The target is a bacterial class II aldolase/adducin family protein.

Target sequence: MVNLDQLRTLSARVGADPLLVQAAGGNTSLKDEDVLWIKASGTWLRDAASRDVFVPVDLAALHEALRTGDPAADACQPFVRTALNATGLRPSIETSVHALMPQRVVVHVHCVNTIAWAIRRD

Starting minibinder sequence: GKKEVKKANKKMLRELIEEAKKEFDNDKNVNVLESVYFNDDGEPRKLIMIMIRKGDDEVLVIMIVPPNISKKELKKIIIKLAKLLLQ

Co-folded model of the target and the binder:
């Protein structure tokens, strides 16, 4: 049984920084054997420690689809391990980017310009 | 259009990862690679790949930053990320 506590803590720390993550933006993931646990679409990384926001994706099946150029890989939803997906959430639209990276943990963020951040603050 | 840019970015990202494997120094806990990324409007952005090693674990950060970010500001953000991820 996979322990996601470290992923949840890391995700919440990154998601709490408004220069790194805005709203539902940014994605984190963890690979455990053949399962990719990826942030769900529409959820916020800053909530990852208090809310179950990760979706289990069949990594091997997604890798094969990506290798063969199967357009189903762009949707990612067909590769969800439904039996493990207790929340029923949908995976991030960036799931394939995380799957392509060999590292166990992948963090993908869009950092804003410090000047643009100052203009947009409340 | 935007679909064509997304396809190009995915292909470019695959190639950058293969190049990064050659460039990353296994003796360092933090490796940084800079490249160029084009957003949906075709405007250039910096793509920053940061590989952080903690024991046997490897964490990859893919970070898109504005192209006019100063080196000083970029360094501060990279140090901040490393601190957050190494805790």
């Amino acid at each position: 049984m996979v322990n996601l506590d470290q992923l949840r803590t890391l995700s919440a720390r990154v998601g709490a920084d408004p220069l790194l993550v805005q709203a539902a933006g940014g994605n984190t993931s963890l690979k455990d054997e053949d399962v990719l646990w990826i942030k769900a679409s529409g959820t916020w990384l800053r909530d990852a420690a208090s809310r179950d926001v990760f979706v289990p994706v069949d990594l091997a099946a997604l890798h094969e689809a990506l290798r063969t150029g199967d357009p189903a890989a762009d949707a990612c939803q067909p590769f969800v391990r439904t039996a493990l997906n207790a929340t029923g959430l949908r995976p991030s639209i960036e799931t394939s980017v995380h799957a392509l990276m060999p590292q166990r943990v992948v963090v993908h963020v869009h950092c804003v310009n410090t000047i643009a951040w100052a203009i947009r603050r409340d | 259009g935007k679909k064509e840019v997304k396809k190009a970015n995915k292909k470019m990202l695959r190639e950058l990862i293969e190049e990064a494997k050659k460039e990353f120094d296994n003796d360092k806990n933090v490796n940084v690679l800079e490249s160029v990324y084009f957003n949906d409007d075709g405007e250039p952005r910096k793509l920053i790949m940061i590989m952080i090693r903690k024991g046997d674990d490897e964490v990859l950060v893919i970070m898109i930053v504005p192209p006019n970010i100063s080196k000083k500001e970029l360094k501060k953000i990279i140090i901040k990320l490393a601190k957050l991820l190494l805790q």

All structures and binding effects here are computed predictions, not measurements, and they may be mistaken.

Round 1 makes three substitutions in the binder: I17K, D57S and L60W. Ile17 rests against the target's Met101, Asp57 forms a salt bridge with its Arg104, and Leu60 touches its Met101 and Gln103 while pairing, backbone to backbone, with Val105 and Val107. The variant ranks lower, so the starting design remains the parent sequence. The complex cannot be modelled reliably, leaving no new contacts to read. Added bulk, a charge at a greasy contact or the missing salt bridge could each be responsible.

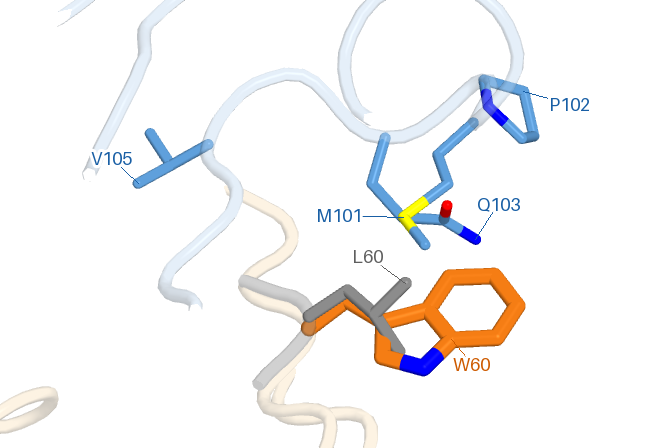
L60W near the target's Met101, Gln103 and Val105, with the old side chain in gray, the new one in orange and target residues in blue. The close-ups each come from a single predicted structure, whose polar contacts are dashed; the text goes by what most predictions agree on, which may be fewer bonds.

Round 2 tries R14A, where the binder's Arg14 hydrogen-bonds to the backbone of the target's Leu66. Predicted affinity is essentially unchanged, and the parent sequence stays. Ala14 makes no lasting contact, and the salt bridge from binder Lys10 to target Asp74 also disappears, while binder Val61 gains contact with target Val107. The lost polar contacts seem dispensable.

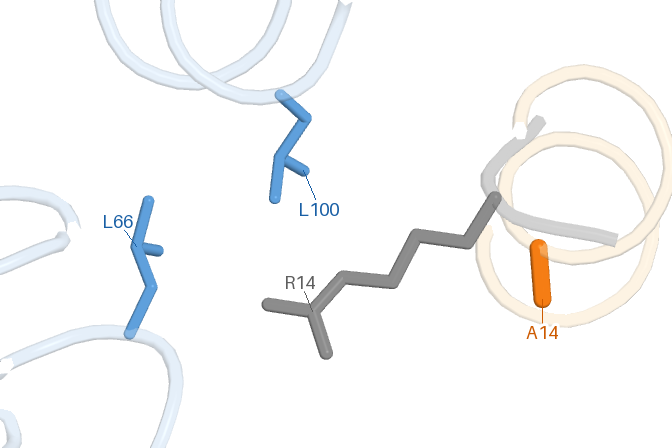
R14A with the target's Leu66 and Leu100.

Round 3 combines R14K, D57P and L84M. Arg14 and Asp57 hold the polar contacts already described, and Leu84 only grazes the target's Arg13 and Leu20. The result ranks level with the parent sequence and is not kept. Lys14 finds no regular partner, and Pro57 lies against target Arg104 and Val105. Met84 reaches target Arg13, Val14, Asp17 and Leu20, with a backbone hydrogen bond to Arg13. Its broader contact may be offset by losses, including that of binder Glu58 with target Gln103.

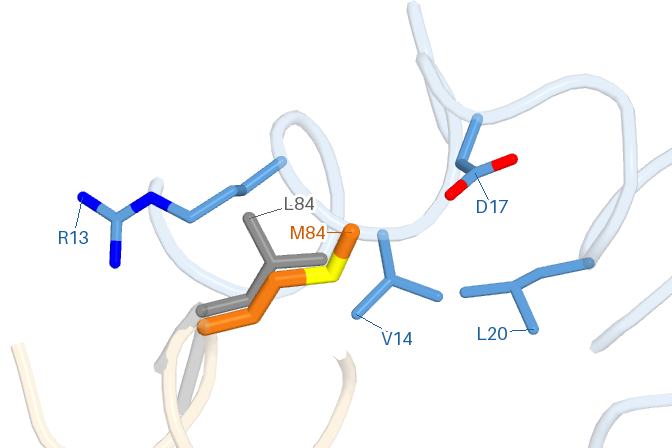
L84M with the target's Arg13, Val14, Asp17 and Leu20.

Round 4 pairs I64V with L84M. Ile64 hydrogen-bonds through its backbone to the target's Val109 and Cys111 and leans on His110, while Leu84 has only its glancing contacts. The pair is predicted to improve binding, and both enter the parent sequence. Val64 keeps the same partners, and Met84 settles against target Arg13, Val14 and Leu20. Flexible methionine plausibly covers that patch better, but the smaller valine could matter too.

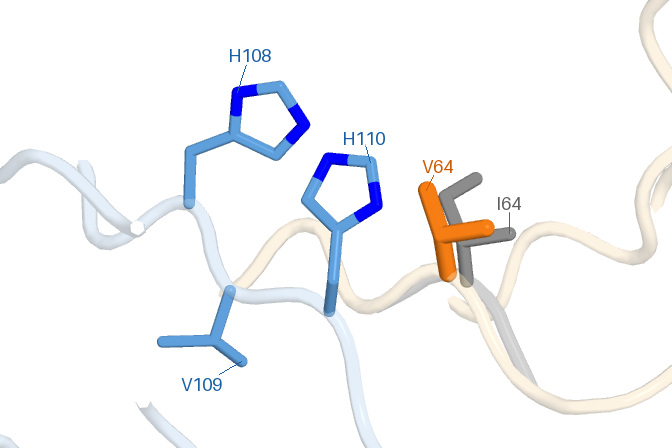
I64V with the target's His108, Val109 and His110.

Round 5 tests L60W alone, replacing the leucine that sits against the target's Met101 and Gln103. The predicted loss is large, and the substitution is dropped. Again no reliable complex emerges. The indole ring probably cannot fit while the binder's strand stays paired with the target's, which could by itself explain round 1.

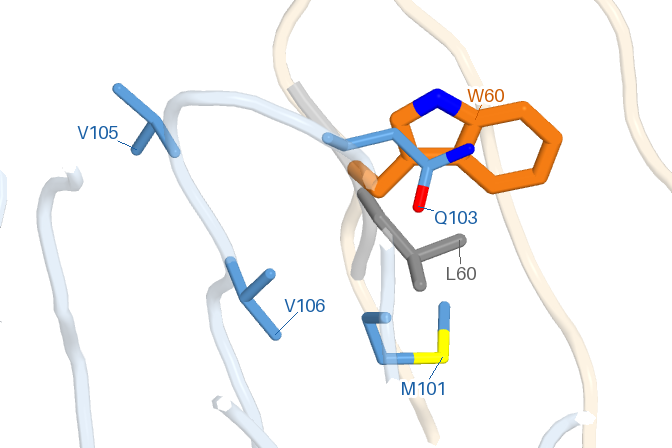
L60W with the target's Met101, Gln103, Val105 and Val106.

Round 6 introduces L13P in a binder loop, where Leu13 touches the target's Val97. This ranks higher and is carried forward. Pro13 has no persistent target contact, although binder Pro66 now meets target Cys111. Proline may restrict the loop helpfully, but the contacts do not really explain the result.

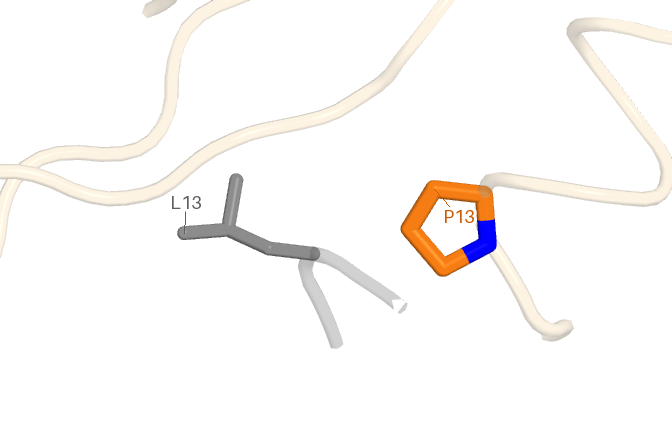
L13P, with the old binder laid onto the new pose and no target residue close enough to draw.

Round 7 brings L60I, P66I and E73D. Leu60 occupies its site by the target's Met101 and Gln103, Pro66 touches target Cys111 and Val112, and Glu73 hydrogen-bonds to target Thr114. Together they are predicted to weaken binding greatly, and none is kept. Ile60 adds target Val106, Ile66 makes a backbone hydrogen bond to Cys111, and Asp73 still bonds to Thr114, though no longer to its backbone. These modest changes hardly explain the drop. Altered branching at 60 or lost rigidity at 66 might contribute.

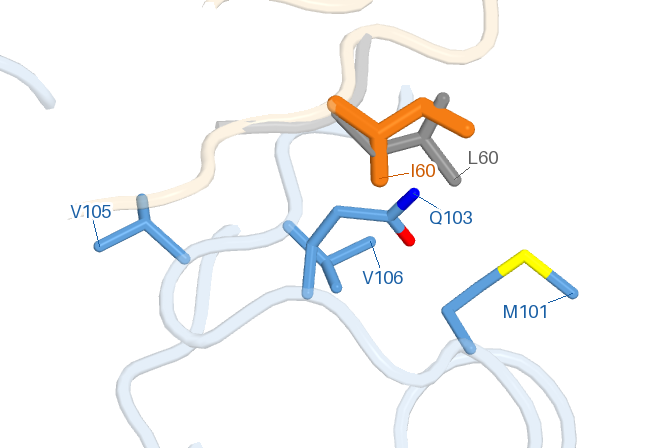
L60I with the target's Met101, Gln103, Val105 and Val106.

Round 8 makes D57N, at the aspartate that forms a salt bridge with the target's Arg104. Predicted affinity is higher, so Asn57 joins the parent sequence. The neutral amide hydrogen-bonds to the same arginine. A charge is apparently unnecessary here, perhaps because an amide costs less than a carboxylate to draw out of water.

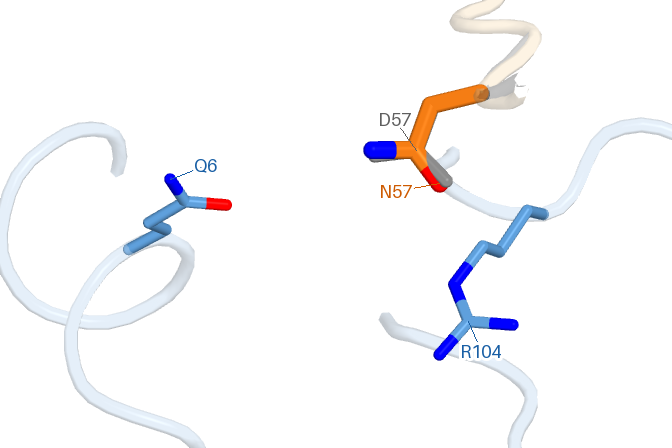
D57N with the target's Gln6 and Arg104.

Round 9 tries E58S and S70P. Glu58 lies against the target's Gln103 and pairs with the backbone of Arg104 and Val105, whereas Ser70 has no regular target partner. The variant is predicted to impair binding and is set aside. Ser58 retains those contacts and adds a hydrogen bond to the Arg104 backbone, and Pro70 just brushes target Thr114. Serine may cover less of Gln103, or proline may strain the binder's loop.

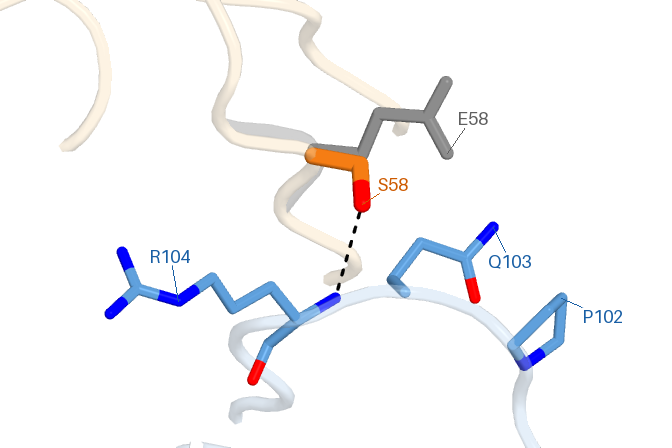
E58S with the target's Pro102, Gln103 and Arg104.

Round 10 tests K80H, where the binder's helical Lys80 forms a salt bridge with the target's Asp17. It ranks far lower, leaving the parent sequence as it is. His80 still hydrogen-bonds to Asp17, but histidine is shorter and mostly uncharged at neutral pH. Unlike the pairing at position 57, this one seems to depend on charge, reach or both.

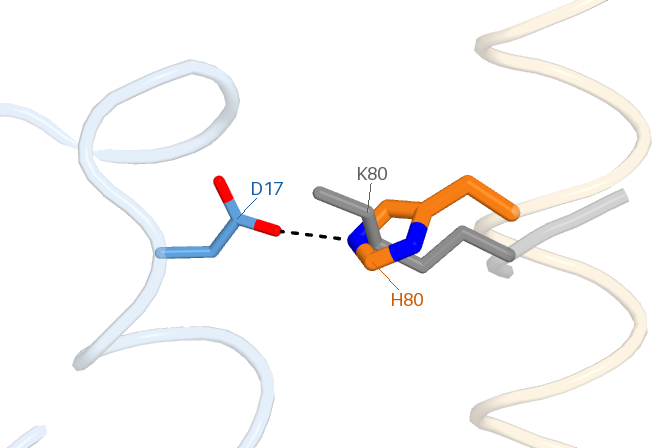
K80H with the target's Asp17.

Round 11 makes L60Y, again replacing the leucine beside the target's Met101 and Gln103. Predicted affinity is much lower, and Leu60 stays. Tyr60 keeps the local contacts, but others vanish: binder Ile62 with target Met101, binder Leu81 with target Leu20, and the hydrogen bond from binder Gln87 to target Arg13. As with tryptophan, the ring is probably too large, and it may shift the whole binder.

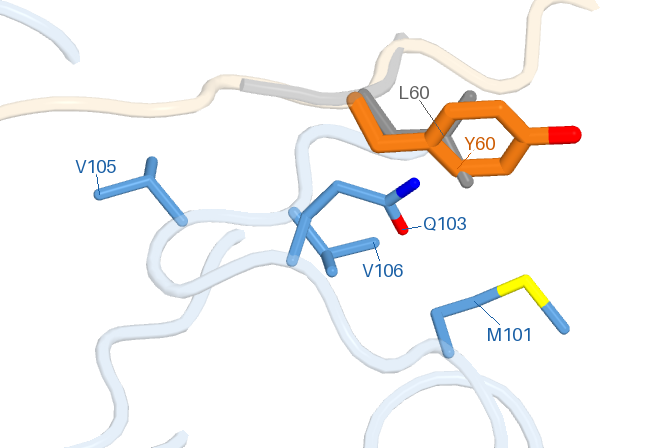
L60Y with the target's Met101, Gln103, Val105 and Val106.

Round 12 combines N57D, M63A and I69Q. Asn57 bonds to the target's Arg104, Met63 covers its Val109 and Cys111, and Ile69 skims its Cys111 and Asn113. The outcome is a predicted loss, so all are discarded. Asp57 restores the salt bridge and Gln69 hydrogen-bonds to Asn113, but Ala63 scarcely reaches its partners. Reversing round 8 probably costs something, and so may the lost hydrophobic cover.

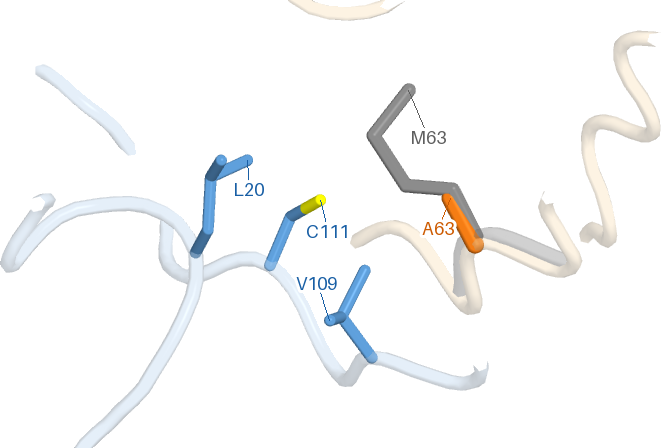
M63A with the target's Leu20, Val109 and Cys111.

Round 13 tries V59I, M84I and L85V. Val59 touches the target's Val105, Met84 its Arg13 and Val14, and Leu85 its Leu10. No real change in binding is predicted, and the parent sequence stands. Ile59 and Val85 keep their partners, while Ile84 retains only Arg13. These positions appear to tolerate conservative hydrophobic swaps, though opposing effects could be cancelling.

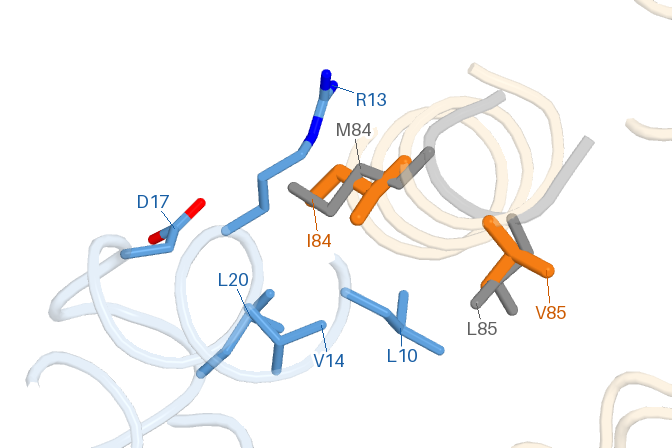
M84I and L85V with the target's Leu10, Arg13, Val14, Asp17 and Leu20.

Round 14 makes A20V, V61A and L85V. The binder's Ala20 has no consistent target contact, Val61 is only marginally in touch with target Val107, and Leu85 rests on target Leu10. The set is predicted to strengthen binding, and all three are kept. Val20 stays clear of the target, and Ala61 and Val85 touch it only lightly. However, binder Ile77 gains target Leu20 as Leu81 loses it, and Met84 gains target Asp17 and a backbone hydrogen bond to Arg13. The benefit may be indirect, through a reseating of the binder's second helix.

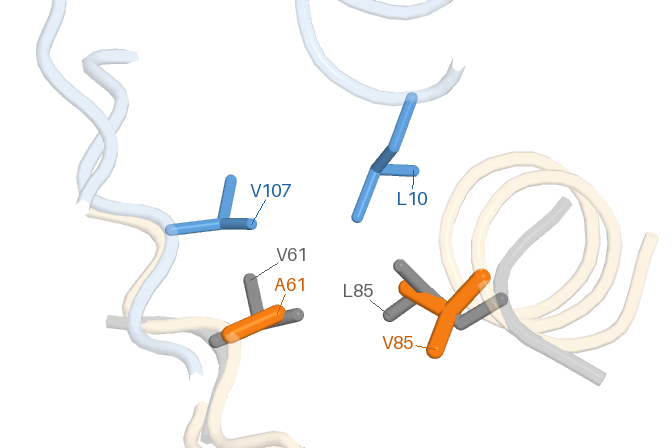
L85V and V61A with the target's Leu10 and Val107.

Round 15 pairs I77H with V85D. Ile77 nestles against the target's Leu19, Leu20 and Cys111, and Val85 grazes its Leu10. This variant ranks lower and is not adopted. His77 retains only faint contact with Cys111. Asp85 forms a salt bridge with target Arg13, but binder Gln87 loses its hydrogen bond to that arginine. The new charge pair presumably cannot make up for the lost contacts, including those with the leucines.

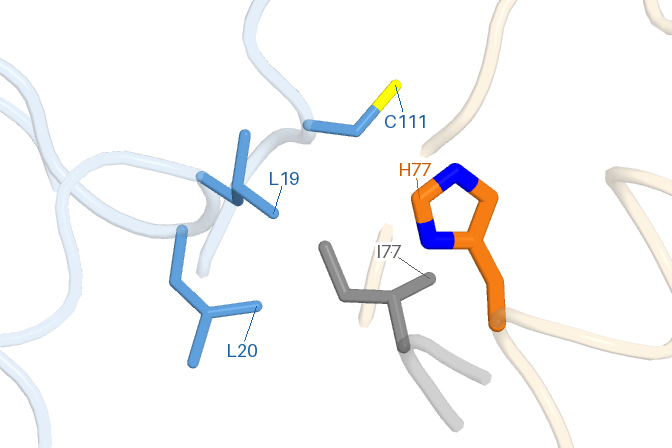
I77H with the target's Leu19, Leu20 and Cys111.

Round 16 introduces N57W, M63W and P66W. Asn57 bonds to the target's Arg104, Met63 lies over its Val109 and Cys111, and Pro66 touches its Cys111, Val112 and Asn113. A large predicted loss follows, and the parent sequence is unchanged. Trp57 trades Arg104 for target Gln6 and Val105, Trp63 loses Cys111, and Trp66 loses Asn113. Binder Ile77 also parts from target Leu20 and Cys111, suggesting that the combined bulk pushes the helix away.

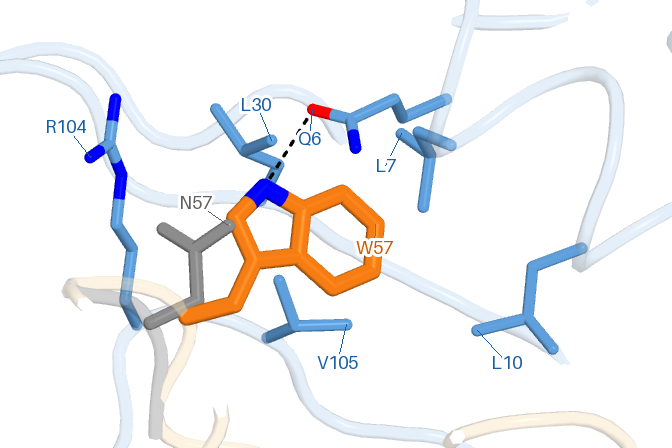
N57W with the target's Gln6, Leu10, Arg104 and Val105.

Round 17 tries E58G and V64I. Both old residues pair with the target's backbone, with Glu58 also touching its Gln103 and Val64 its His110. Binding is predicted to be much weaker, so neither is kept. The backbone bonds survive and Ile64 still meets His110, but Gly58 loses Gln103. Glycine also favors strands poorly and may loosen this one, although the return to isoleucine could share the blame.

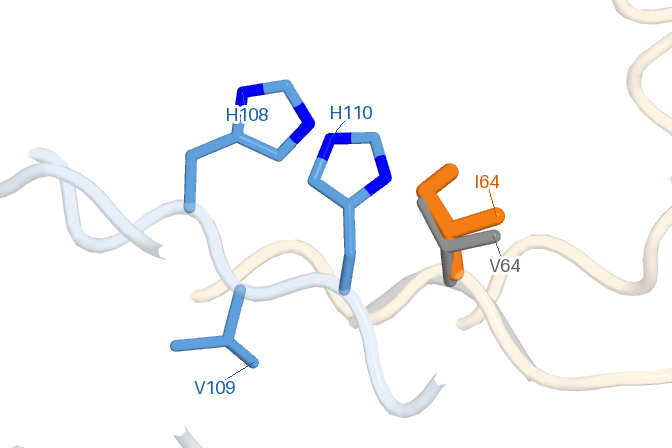
V64I with the target's His108, Val109 and His110.

Round 18 combines V59I, I62L and I77Q. Val59 touches the target's Val105, and Ile77 its Leu19, Leu20 and Cys111. Ile62 contacts target Met101 and His108 while pairing with Val107 and Val109. The result is a predicted gain, and all three pass into the parent sequence. Ile59 keeps its partner, Leu62 gives up Met101, and Gln77 gives up Leu20. Meanwhile binder Lys80 settles against target Asp17 and Leu20, and binder Tyr37 reaches target His110. Flexible glutamine may hold Leu19 and Cys111 where histidine could not, but no single substitution can be credited.

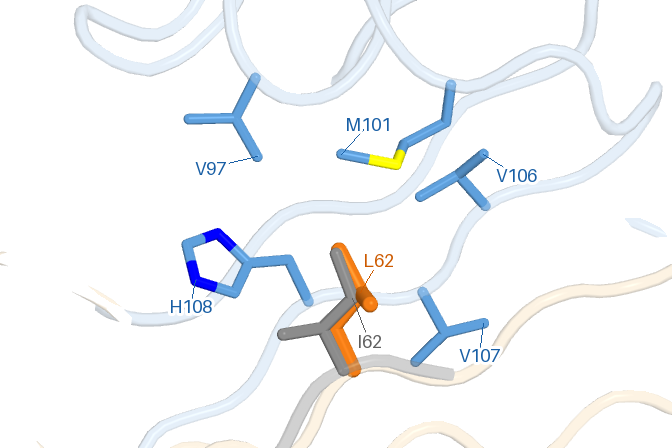
I62L with the target's Val97, Met101, Val107 and His108.

Round 19 makes V64I, P66D and L81M. Val64 leans on the target's His110, Pro66 on its Cys111 and Val112, and Leu81 on its Val14 and Leu20. Predicted affinity is lower, and the variant is dropped. Ile64 keeps its partners, Asp66 makes a backbone hydrogen bond to Cys111, and Met81 extends to target Val107 and Val109. Yet binder Tyr37 loses His110, Lys80 loses Leu20, and Met84 loses target Asp17. The larger side chains may crowd their neighbors, or aspartate may suit this largely nonpolar spot poorly.

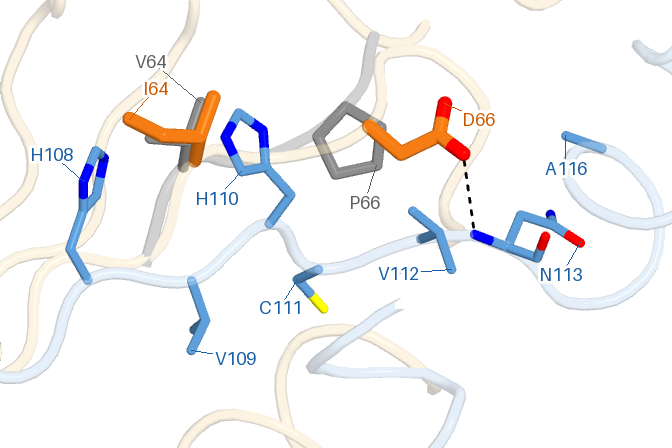
V64I and P66D with the target's His110, Cys111, Val112 and Asn113.

The best design is the one from round 18. It carries L13P, A20V, D57N, V59I, V61A, I62L, I64V, I77Q, L84M and L85V, and ranks far higher than the start, with a confidently modelled interface.

Final sequence: GKKEVKKANKKMPRELIEEVKKEFDNDKNVNVLESVYFNDDGEPRKLIMIMIRKGDNEILALMVVPPNISKKELKKQIIKLAKMVLQ

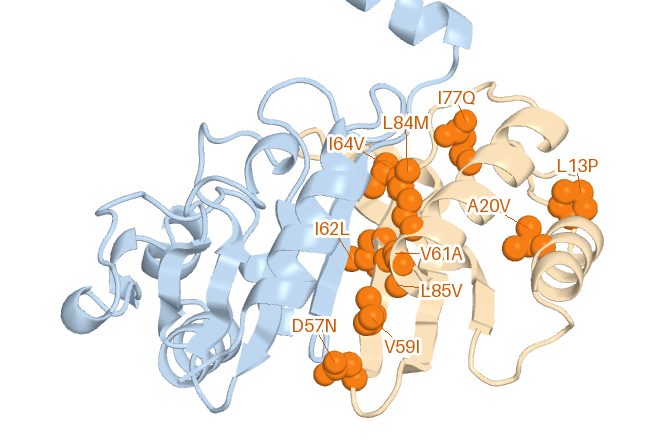
The whole final complex, with the target in pale blue, the binder in pale orange and side chains that differ from the start as orange spheres.

The predictions favor a binder strand, here residues 58 to 64, that pairs with the target's backbone from Arg104 to Cys111 and carries moderately sized side chains. The clearest preferences are leucine over aromatic rings at 60, against the target's Met101 and Gln103, and asparagine over aspartate at 57, facing its Arg104. Grouped substitutions give weaker support for Glu58, Met63, Val64 and Pro66, and suggest that 59 accepts valine or isoleucine.

Alongside the strand, the predictions favor a helix covering the target's Arg13, Val14, Asp17, Leu19 and Leu20. Lys80 should keep its salt bridge to Asp17, with hydrophobic side chains at 81 and 84, and isoleucine or glutamine at 77. The binder's contacts from Leu13 and Arg14 appear expendable. What to avoid, on this computed evidence, is aromatic bulk along the strand, histidine at 80 and probably the removal of side-chain cover at 58 and 63. Several variants that add a hydrogen bond or salt bridge still rank lower, so judge a new polar contact together with the packing lost around it.